Client: What surface of the target does this nanobody cover?

Consultant: The target is a ribosomal subunit interface protein from Mycoplasmatota, possibly one domain of it. The site comprises a helix near the start of the chain, a neighbouring strand and part of the loop between them. Every structure and binding effect here is computed, not measured.

Client: The target sequence is: MTSHFETKLAKIMRFDMIDHDNIKAEVVKYEKEDCYTVRLNVSIIKGSVIRSEASAKDVLTAINEVIEKCLDQIRRVKTKHSVKKPNHN

The starting binder is: ELQLVESGGGLVQAGGSLTVSCAASGFTFNDYALGWSRQAPGKERELVAYISSTGVTPYEDTVKGRFTISRDNAKNTLYLQMNSLKPEDTAMYYCARYGWFRGGRTYWGQGTQVTVSG

The predicted pose of the binder on its target:
Amino acid sequence: MTSHFETKLAKIMRFDMIDHDNIKAEVVKYEKEDCYTVRLNVSIIKGSVIRSEASAKDVLTAINEVIEKCLDQIRRVKTKHSVKKPNHN
Amino acid sequence: ELQLVESGGGLVQAGGSLTVSCAASGFTFNDYALGWSRQAPGKERELVAYISSTGVTPYEDTVKGRFTISRDNAKNTLYLQMNSLKPEDTAMYYCARYGWFRGGRTYWGQGTQVTVSG
């Protein structure tokens, strides 16, 4: 699980606008719902914290989803700072 | 006791090559993602290269193709091979051990100075 997370996190580590020293992750197993929830907090240099969350029965799937959600948020923040309108391609 | 000790910095001519090393102790080296960051005078520290515990390596755009991060888990040592060096690569280079989950934090070495002249 940890090594999978670190590998997928590489996609986020490429962005120079994030505070690479201030990334926090949490994994919680909910036994009753038979699912994993993964939470990911990524701080933006001179900005707010991007908070992302995903749940799935499989923890690797939850990790993949939370990383993609966080990437989407990072891209939106980046587009806002470039003064161009967000364009989803 | 956790320690990260960088070495191998120095003065090099533009276009030259240099390898910096980070000797690690006090933790299970194989279990952690590691990285190299650099800080030039008057600038904020920036990530240069990252390596997961399984060897996946993204690079910062300005160094991609010129710098190679690697790890030797048998020697508990992290490397950064720097080729085609430019004056703008001049900085203090820091080794990092990352922790992402609850209770995790980034640990830094003291740094090693790389100065590129020309």

Numbering runs sequentially along each chain, without an antibody scheme. How does the first round go, with Ser53Thr and Val56Asp in the binder's CDR2 loop?

Consultant: The pair is expected to hurt, so the start remains our baseline, the best design so far. Neither version has a reliable position on the target, which leaves no contacts to explain why.

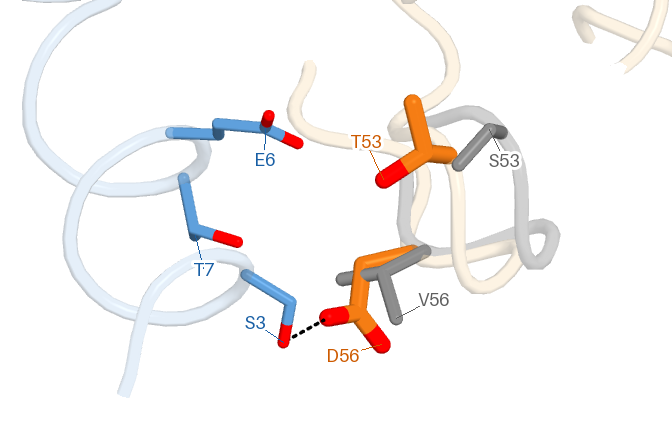
Val56Asp and Ser53Thr near target Ser3, Glu6 and Thr7, with the old binder laid onto the new pose, old side chains gray, new ones orange and target residues blue. In every panel, a dashed line is a polar contact in that particular model; only those that persist from model to model count as bonds in the text.

Client: What about Phe101Asp in CDR3?

Consultant: That is also expected to hurt. It trades an aromatic ring for a small charged group, but the placement is uncertain before and after.

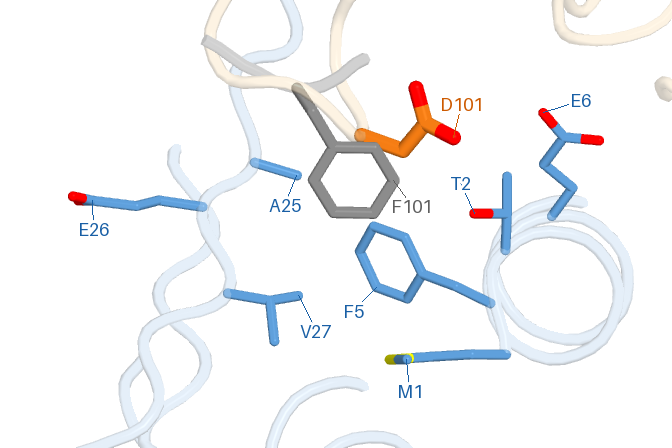
Phe101Asp with target residues including Thr2, Phe5, Ala25 and Val27.

Client: And Ala33Lys in CDR1?

Consultant: Lysine is expected to hurt here. A long, charged side chain may not fit where a methyl group sits, though no dependable pose confirms that.

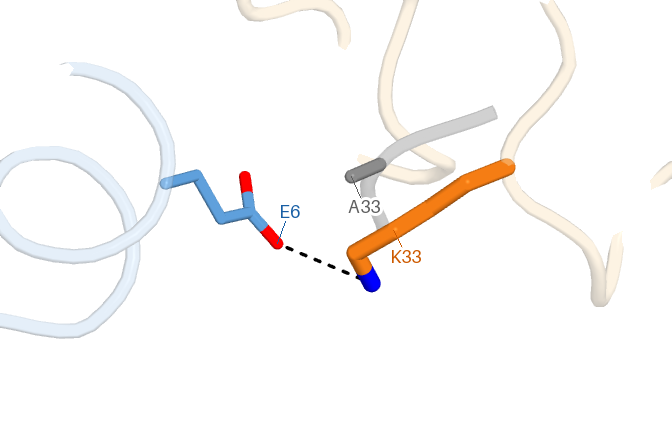
Ala33Lys beside target Glu6.

Client: How do Tyr32Gln in CDR1 and Ser53Met in CDR2 fare?

Consultant: Together they are expected to hurt. Neither design docks convincingly, and the effects of the two mutations cannot be separated.

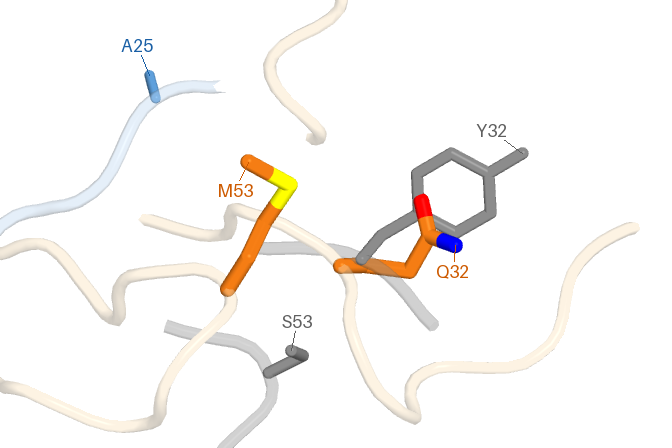
Ser53Met and Tyr32Gln with target Ala25, the old binder laid onto the new pose.

Client: What does Phe101Tyr do?

Consultant: It is expected to be neutral, and the baseline stays. Since aspartate fares worse here, keeping the ring or avoiding a charge may matter, but the pose remains unsettled.

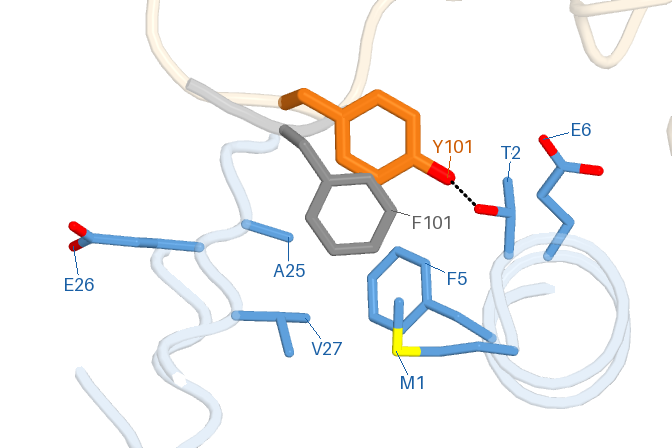
Phe101Tyr with target residues including Thr2, Phe5, Ala25 and Val27.

Client: And Tyr98Leu, also in CDR3?

Consultant: This mutation is expected to hurt. Leucine gives up the ring and hydroxyl, but without a trustworthy complex their role is unknown.

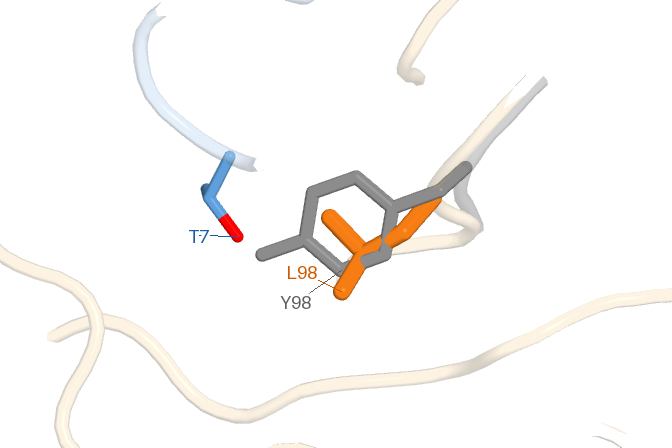
Tyr98Leu with target Thr7, the old binder laid onto the new pose.

Client: What if CDR3 takes Trp100Ile and Phe101Ser together?

Consultant: Little change is expected, so neither is kept. Both designs lack a settled pose, so this says little about what those rings could contribute in a well-seated binder.

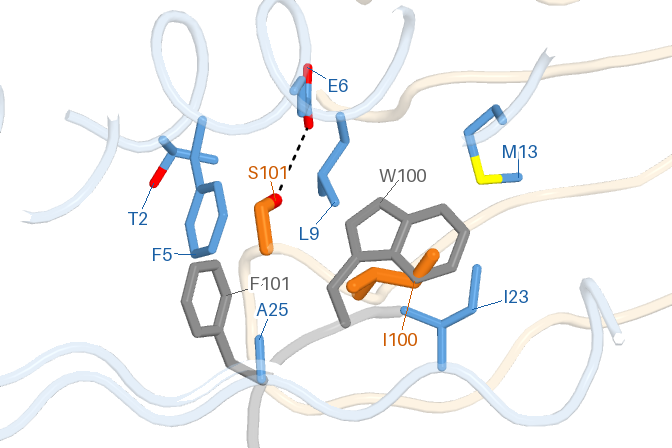
Trp100Ile and Phe101Ser with target residues including Phe5, Leu9, Met13 and Ile23.

Client: How about Thr54Ser in CDR2 with Thr106Asn in CDR3?

Consultant: This pair is expected to help, and it becomes the baseline. The binder now has a credible pose: its Ser54 hydrogen-bonds to target Thr7, while its Asn106 brushes target His20 and Asp21. Small polar side chains plausibly suit these polar edges of the site, though neither mutation can take the credit alone.

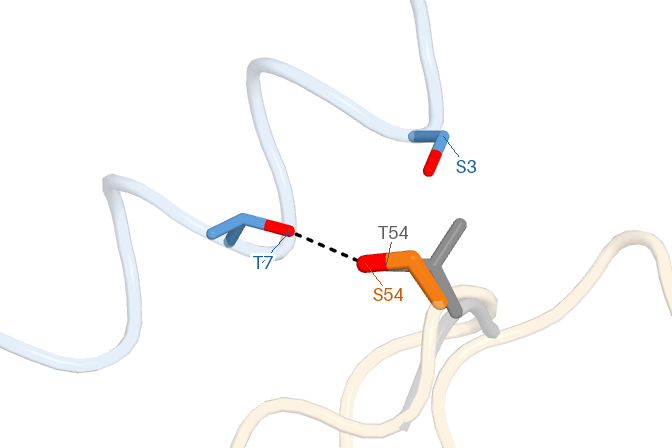
Thr54Ser beside target Ser3 and Thr7.

Client: From there, what do Asp31Tyr, Tyr32Arg and Ala33Lys do in CDR1?

Consultant: They are expected to hurt badly. In the baseline, binder Asp31 and Tyr32 only graze target Glu6, while Ala33 rests against it and hydrogen-bonds to it through the backbone. The variant loses its defined pose. Positive charges might seem suited to a glutamate, but their bulk may outweigh any attraction.

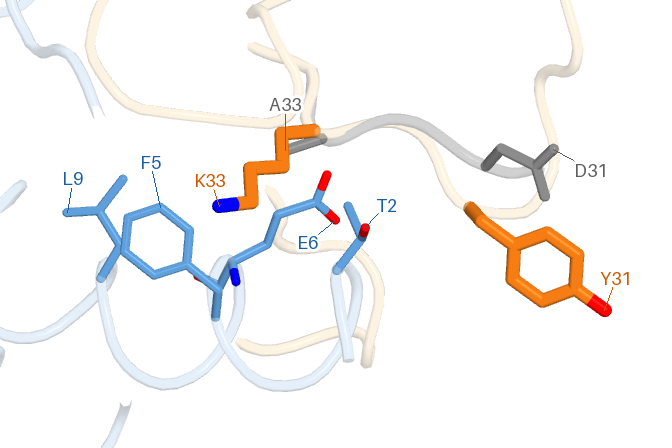
Asp31Tyr and Ala33Lys near target Thr2, Phe5, Glu6 and Leu9, the variant laid onto the earlier pose.

Client: And Ala33Gly alone?

Consultant: Glycine is expected to hurt, and the placement becomes uncertain. It could still offer a backbone hydrogen bond, but it lacks a methyl group to set against target Glu6 and may loosen the loop. With lysine also unfavourable, alanine seems about the size this spot accepts.

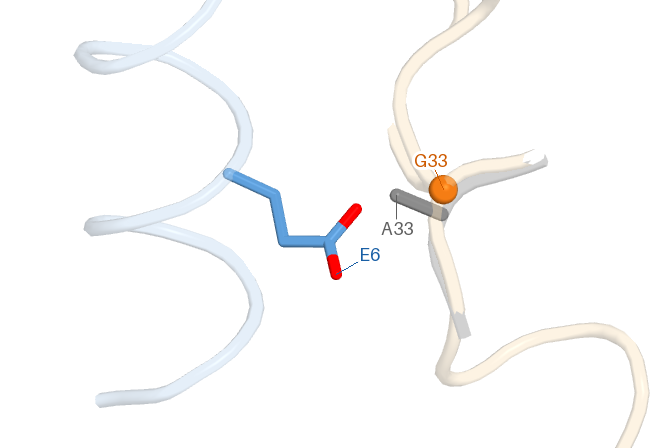
Ala33Gly beside target Glu6.

Client: What about Val56Asp in CDR2 with Trp100Tyr and Asn106Ser in CDR3?

Consultant: The combination is expected to hurt. Binder Val56 lies against target Thr7, and Asn106 skims the target loop. Binder Trp100 nestles among target Phe5, Leu9, Met13 and Ile23, with its backbone hydrogen-bonded to that of Ala25. The variant has no reliable pose. Tyrosine's hydroxyl may suit that oily patch poorly, but any of the three could be responsible.

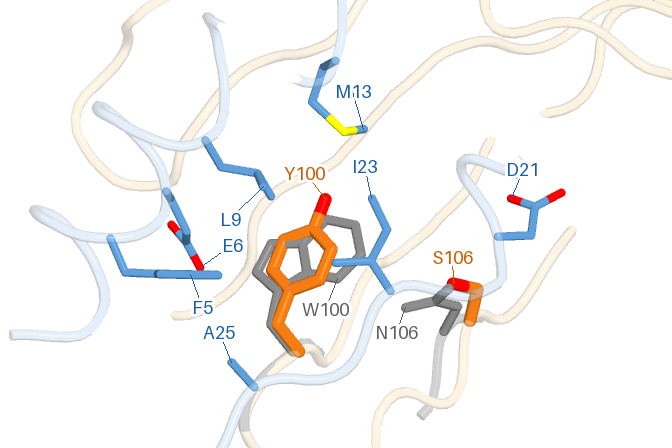
Trp100Tyr and Asn106Ser with target residues including Phe5, Leu9, Met13, Asp21 and Ile23.

Client: How does a round of Tyr32Val, Tyr50Asp and Ser54Ala turn out?

Consultant: It is expected to hurt severely, leaving no clear docking position. In the baseline's CDR2, Tyr50 hydrogen-bonds to the backbone of target Glu6 and covers target Ala10 and Met13. Aspartate probably cannot match that reach or nonpolar surface. Ser54Ala also removes the hydroxyl that bonds to target Thr7, and Tyr32Val alters a marginal contact with Glu6, so the cause is not isolated.

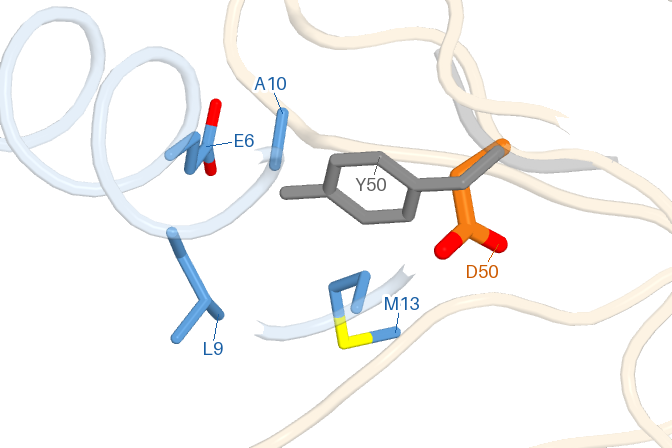
Tyr50Asp near target Glu6, Leu9, Ala10 and Met13, the variant laid onto the earlier pose.

Client: What does Trp100Phe do by itself?

Consultant: It is expected to help, and it enters the baseline. Phenylalanine keeps the contacts with target Phe5, Leu9 and Ile23 and the backbone bond to Ala25, while exchanging Met13 for Glu6. The smaller ring may settle more easily between helix and strand in this version of the binder.

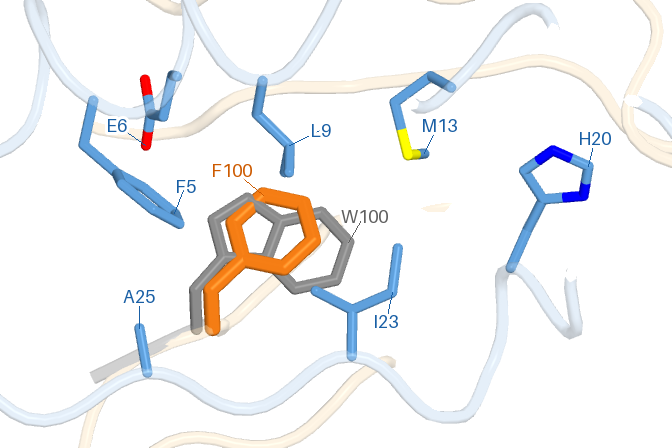
Trp100Phe with target residues including Phe5, Glu6, Leu9, Met13 and Ile23.

Client: And Val56Ser, Phe100Trp and Arg102Glu together?

Consultant: These are expected to help greatly, and all three carry forward. Binder Ser56 hydrogen-bonds to target Thr7, where valine only leans on it, and Trp100 regains target Met13. In CDR3, Arg102 grazes target Ala25 and Glu26, whereas Glu102 makes no lasting contact.

Elsewhere, binder Tyr50 gains a hydrogen bond to the backbone of target Ala10. Binder Pro58 now meets target Thr7 and bonds through its backbone to Arg14, although binder Phe101 loses target Met1. Since phenylalanine beats tryptophan in isolation, the gain may come from the other mutations or the combination, perhaps by seating CDR2 more closely.

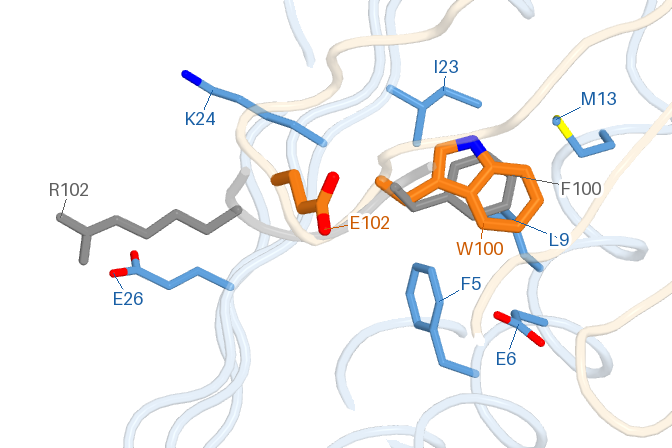
Phe100Trp and Arg102Glu with target residues including Phe5, Met13, Lys24 and Glu26.

Client: What about Ser52Tyr in CDR2?

Consultant: That is expected to hurt a great deal. The serine sits against target Glu6, and with tyrosine the pose is no longer dependable. There is probably too little room for a ring.

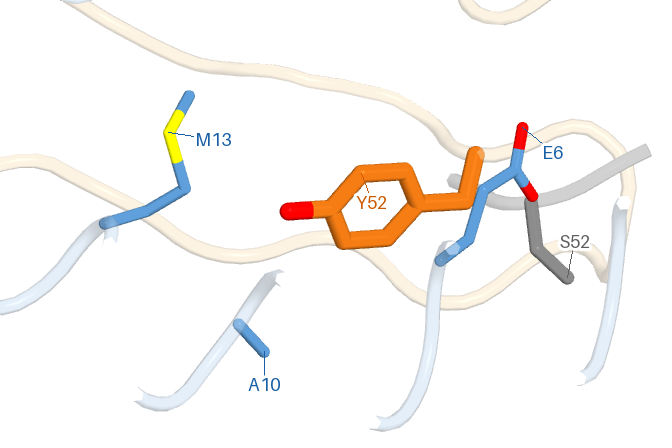
Ser52Tyr beside target Glu6, Ala10 and Met13.

Client: And Tyr50Leu with Ser52Gly?

Consultant: This round is expected to hurt sharply too. Leucine lacks the hydroxyl for bonding to the backbone of target Glu6 and Ala10, and it hardly reaches Met13. Binder Gly52 only skims Glu6. Binder Ser56 and Pro58 also lose target Thr7, and Pro58 its bond to Arg14, suggesting that the loop as a whole loosens.

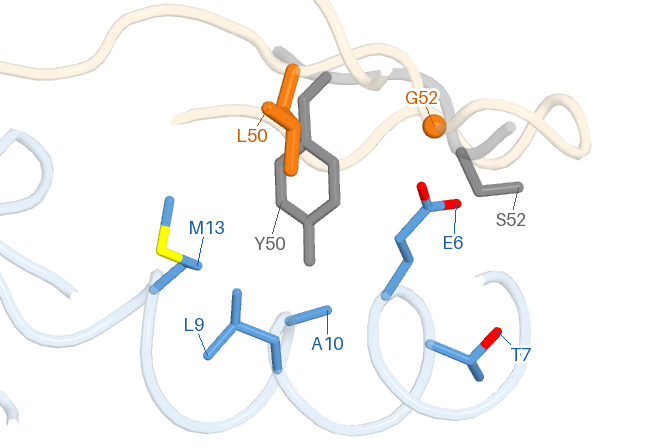
Tyr50Leu and Ser52Gly with target Glu6, Thr7, Leu9, Ala10 and Met13.

Client: How do Pro58Gly in CDR2 and Trp100Phe and Glu102Gly in CDR3 fare?

Consultant: They are expected to hurt substantially. Binder Pro58 engages target Thr7, Ala10 and Arg14, whereas glycine just brushes Ala10. Binder Phe100 again gives up target Met13, and Gly102 grazes target Ala25.

The binder also loses the hydrogen bonds from Tyr50 to target Ala10 and from Ser56 to target Thr7, though Ser56 still touches it. Binder Tyr98 replaces Tyr59 against Met13, and binder Glu60 nears the like-charged target Asp16. Because Trp100Phe alone is favourable in an earlier baseline, losing proline's rigidity is a plausible but unproven cause.

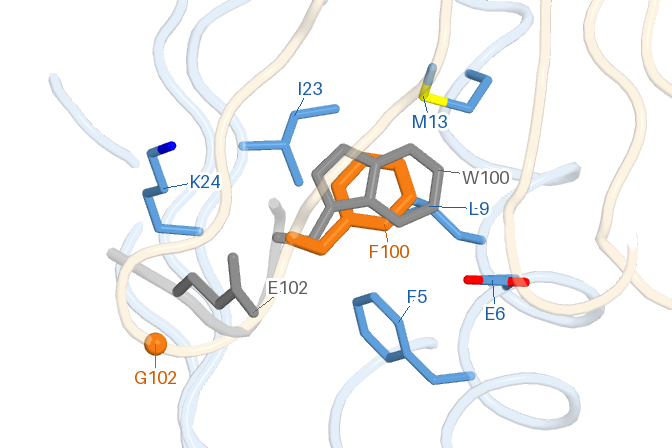
Trp100Phe and Glu102Gly with target residues including Phe5, Leu9, Met13 and Lys24.

Client: What does Gly104Arg do in CDR3?

Consultant: Arginine is expected to hurt badly. The glycine lightly touches target Asp21, Ile23 and Lys24, while arginine only grazes Lys24. Farther away, binder Tyr50 and Ser56 lose their hydrogen bonds to target Ala10 and Thr7, and binder Asp61 loses its salt bridge to target Arg14. The local contacts do not explain this, though a reshaped loop might tilt the binder.

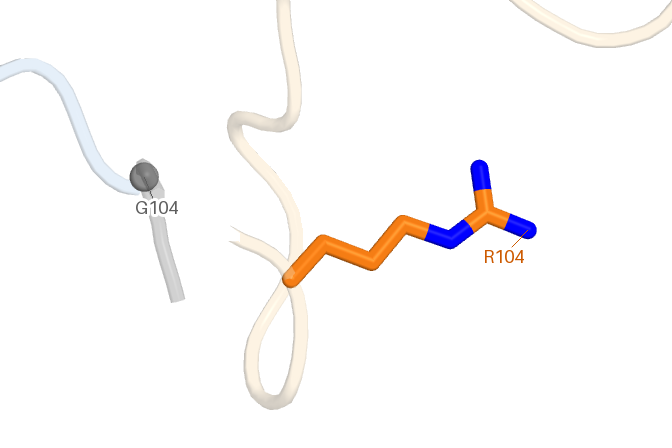
Gly104Arg, the old binder laid onto the new pose, with no target residue close enough to draw.

Client: And Ser53Asn, Phe101Leu and Gly103Gln?

Consultant: The trio is expected to hurt heavily. Binder Ser53 hydrogen-bonds to target Glu6 through both side chain and backbone. Binder Phe101 spreads over target Thr2, Phe5, Ala25 and Val27, and binder Gly103 skims target Lys24. The variant cannot be placed reliably, so altered hydrogen bonding, lost ring contacts and a stiffer loop are all possible reasons.

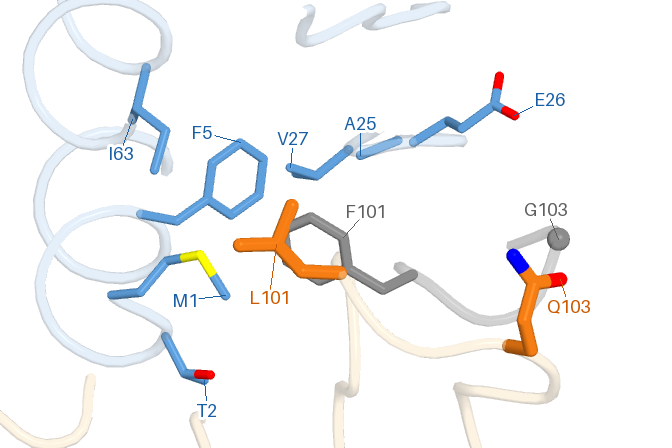
Phe101Leu and Gly103Gln with target residues including Thr2, Phe5, Ala25 and Val27.

Client: Which design is best overall?

Consultant: The one from the Val56Ser, Phe100Trp and Arg102Glu round. It differs from the start by Thr54Ser, Val56Ser, Arg102Glu and Thr106Asn, which together are expected to help greatly, and its interface is predicted with confidence.

Its sequence is: ELQLVESGGGLVQAGGSLTVSCAASGFTFNDYALGWSRQAPGKERELVAYISSSGSTPYEDTVKGRFTISRDNAKNTLYLQMNSLKPEDTAMYYCARYGWFEGGRNYWGQGTQVTVSG

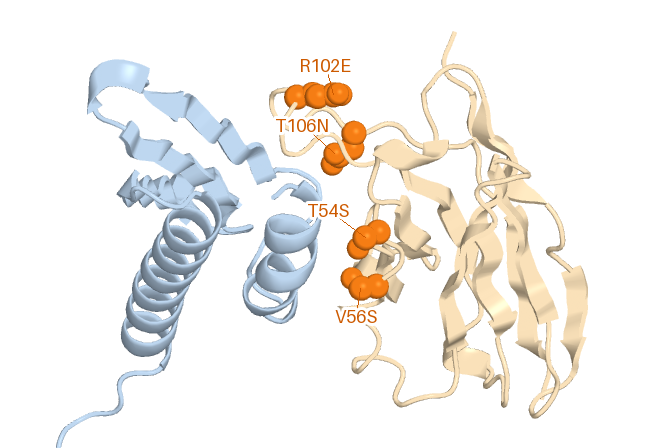
The whole final complex, target pale blue and binder pale orange, with side chains that differ from the start as orange spheres.

Client: So what does this target want from a binder?

Consultant: The predictions favour aromatic rings on the nonpolar surface between helix and strand: tryptophan or phenylalanine at binder position 100, backbone-bonded to target Ala25, with Phe101 alongside. Along the helix, they favour binder Tyr50 for its ring and hydroxyl, small Ala33, Ser52 and Ser53 around target Glu6, and a serine able to hydrogen-bond to target Thr7.

Binder Pro58, Tyr59 and the acidic framework residue Asp61 hold target Arg14. Binder Leu47 covers target Met13 and His20, while binder Asn106 and Trp108 meet target Asp21.

On the binder, the predictions argue against bulky replacements at 33, 52 and 104, and against glycine at 33. Removing Tyr50 or Pro58 also looks costly, as does aspartate at 56, although that evidence comes only from combined mutations.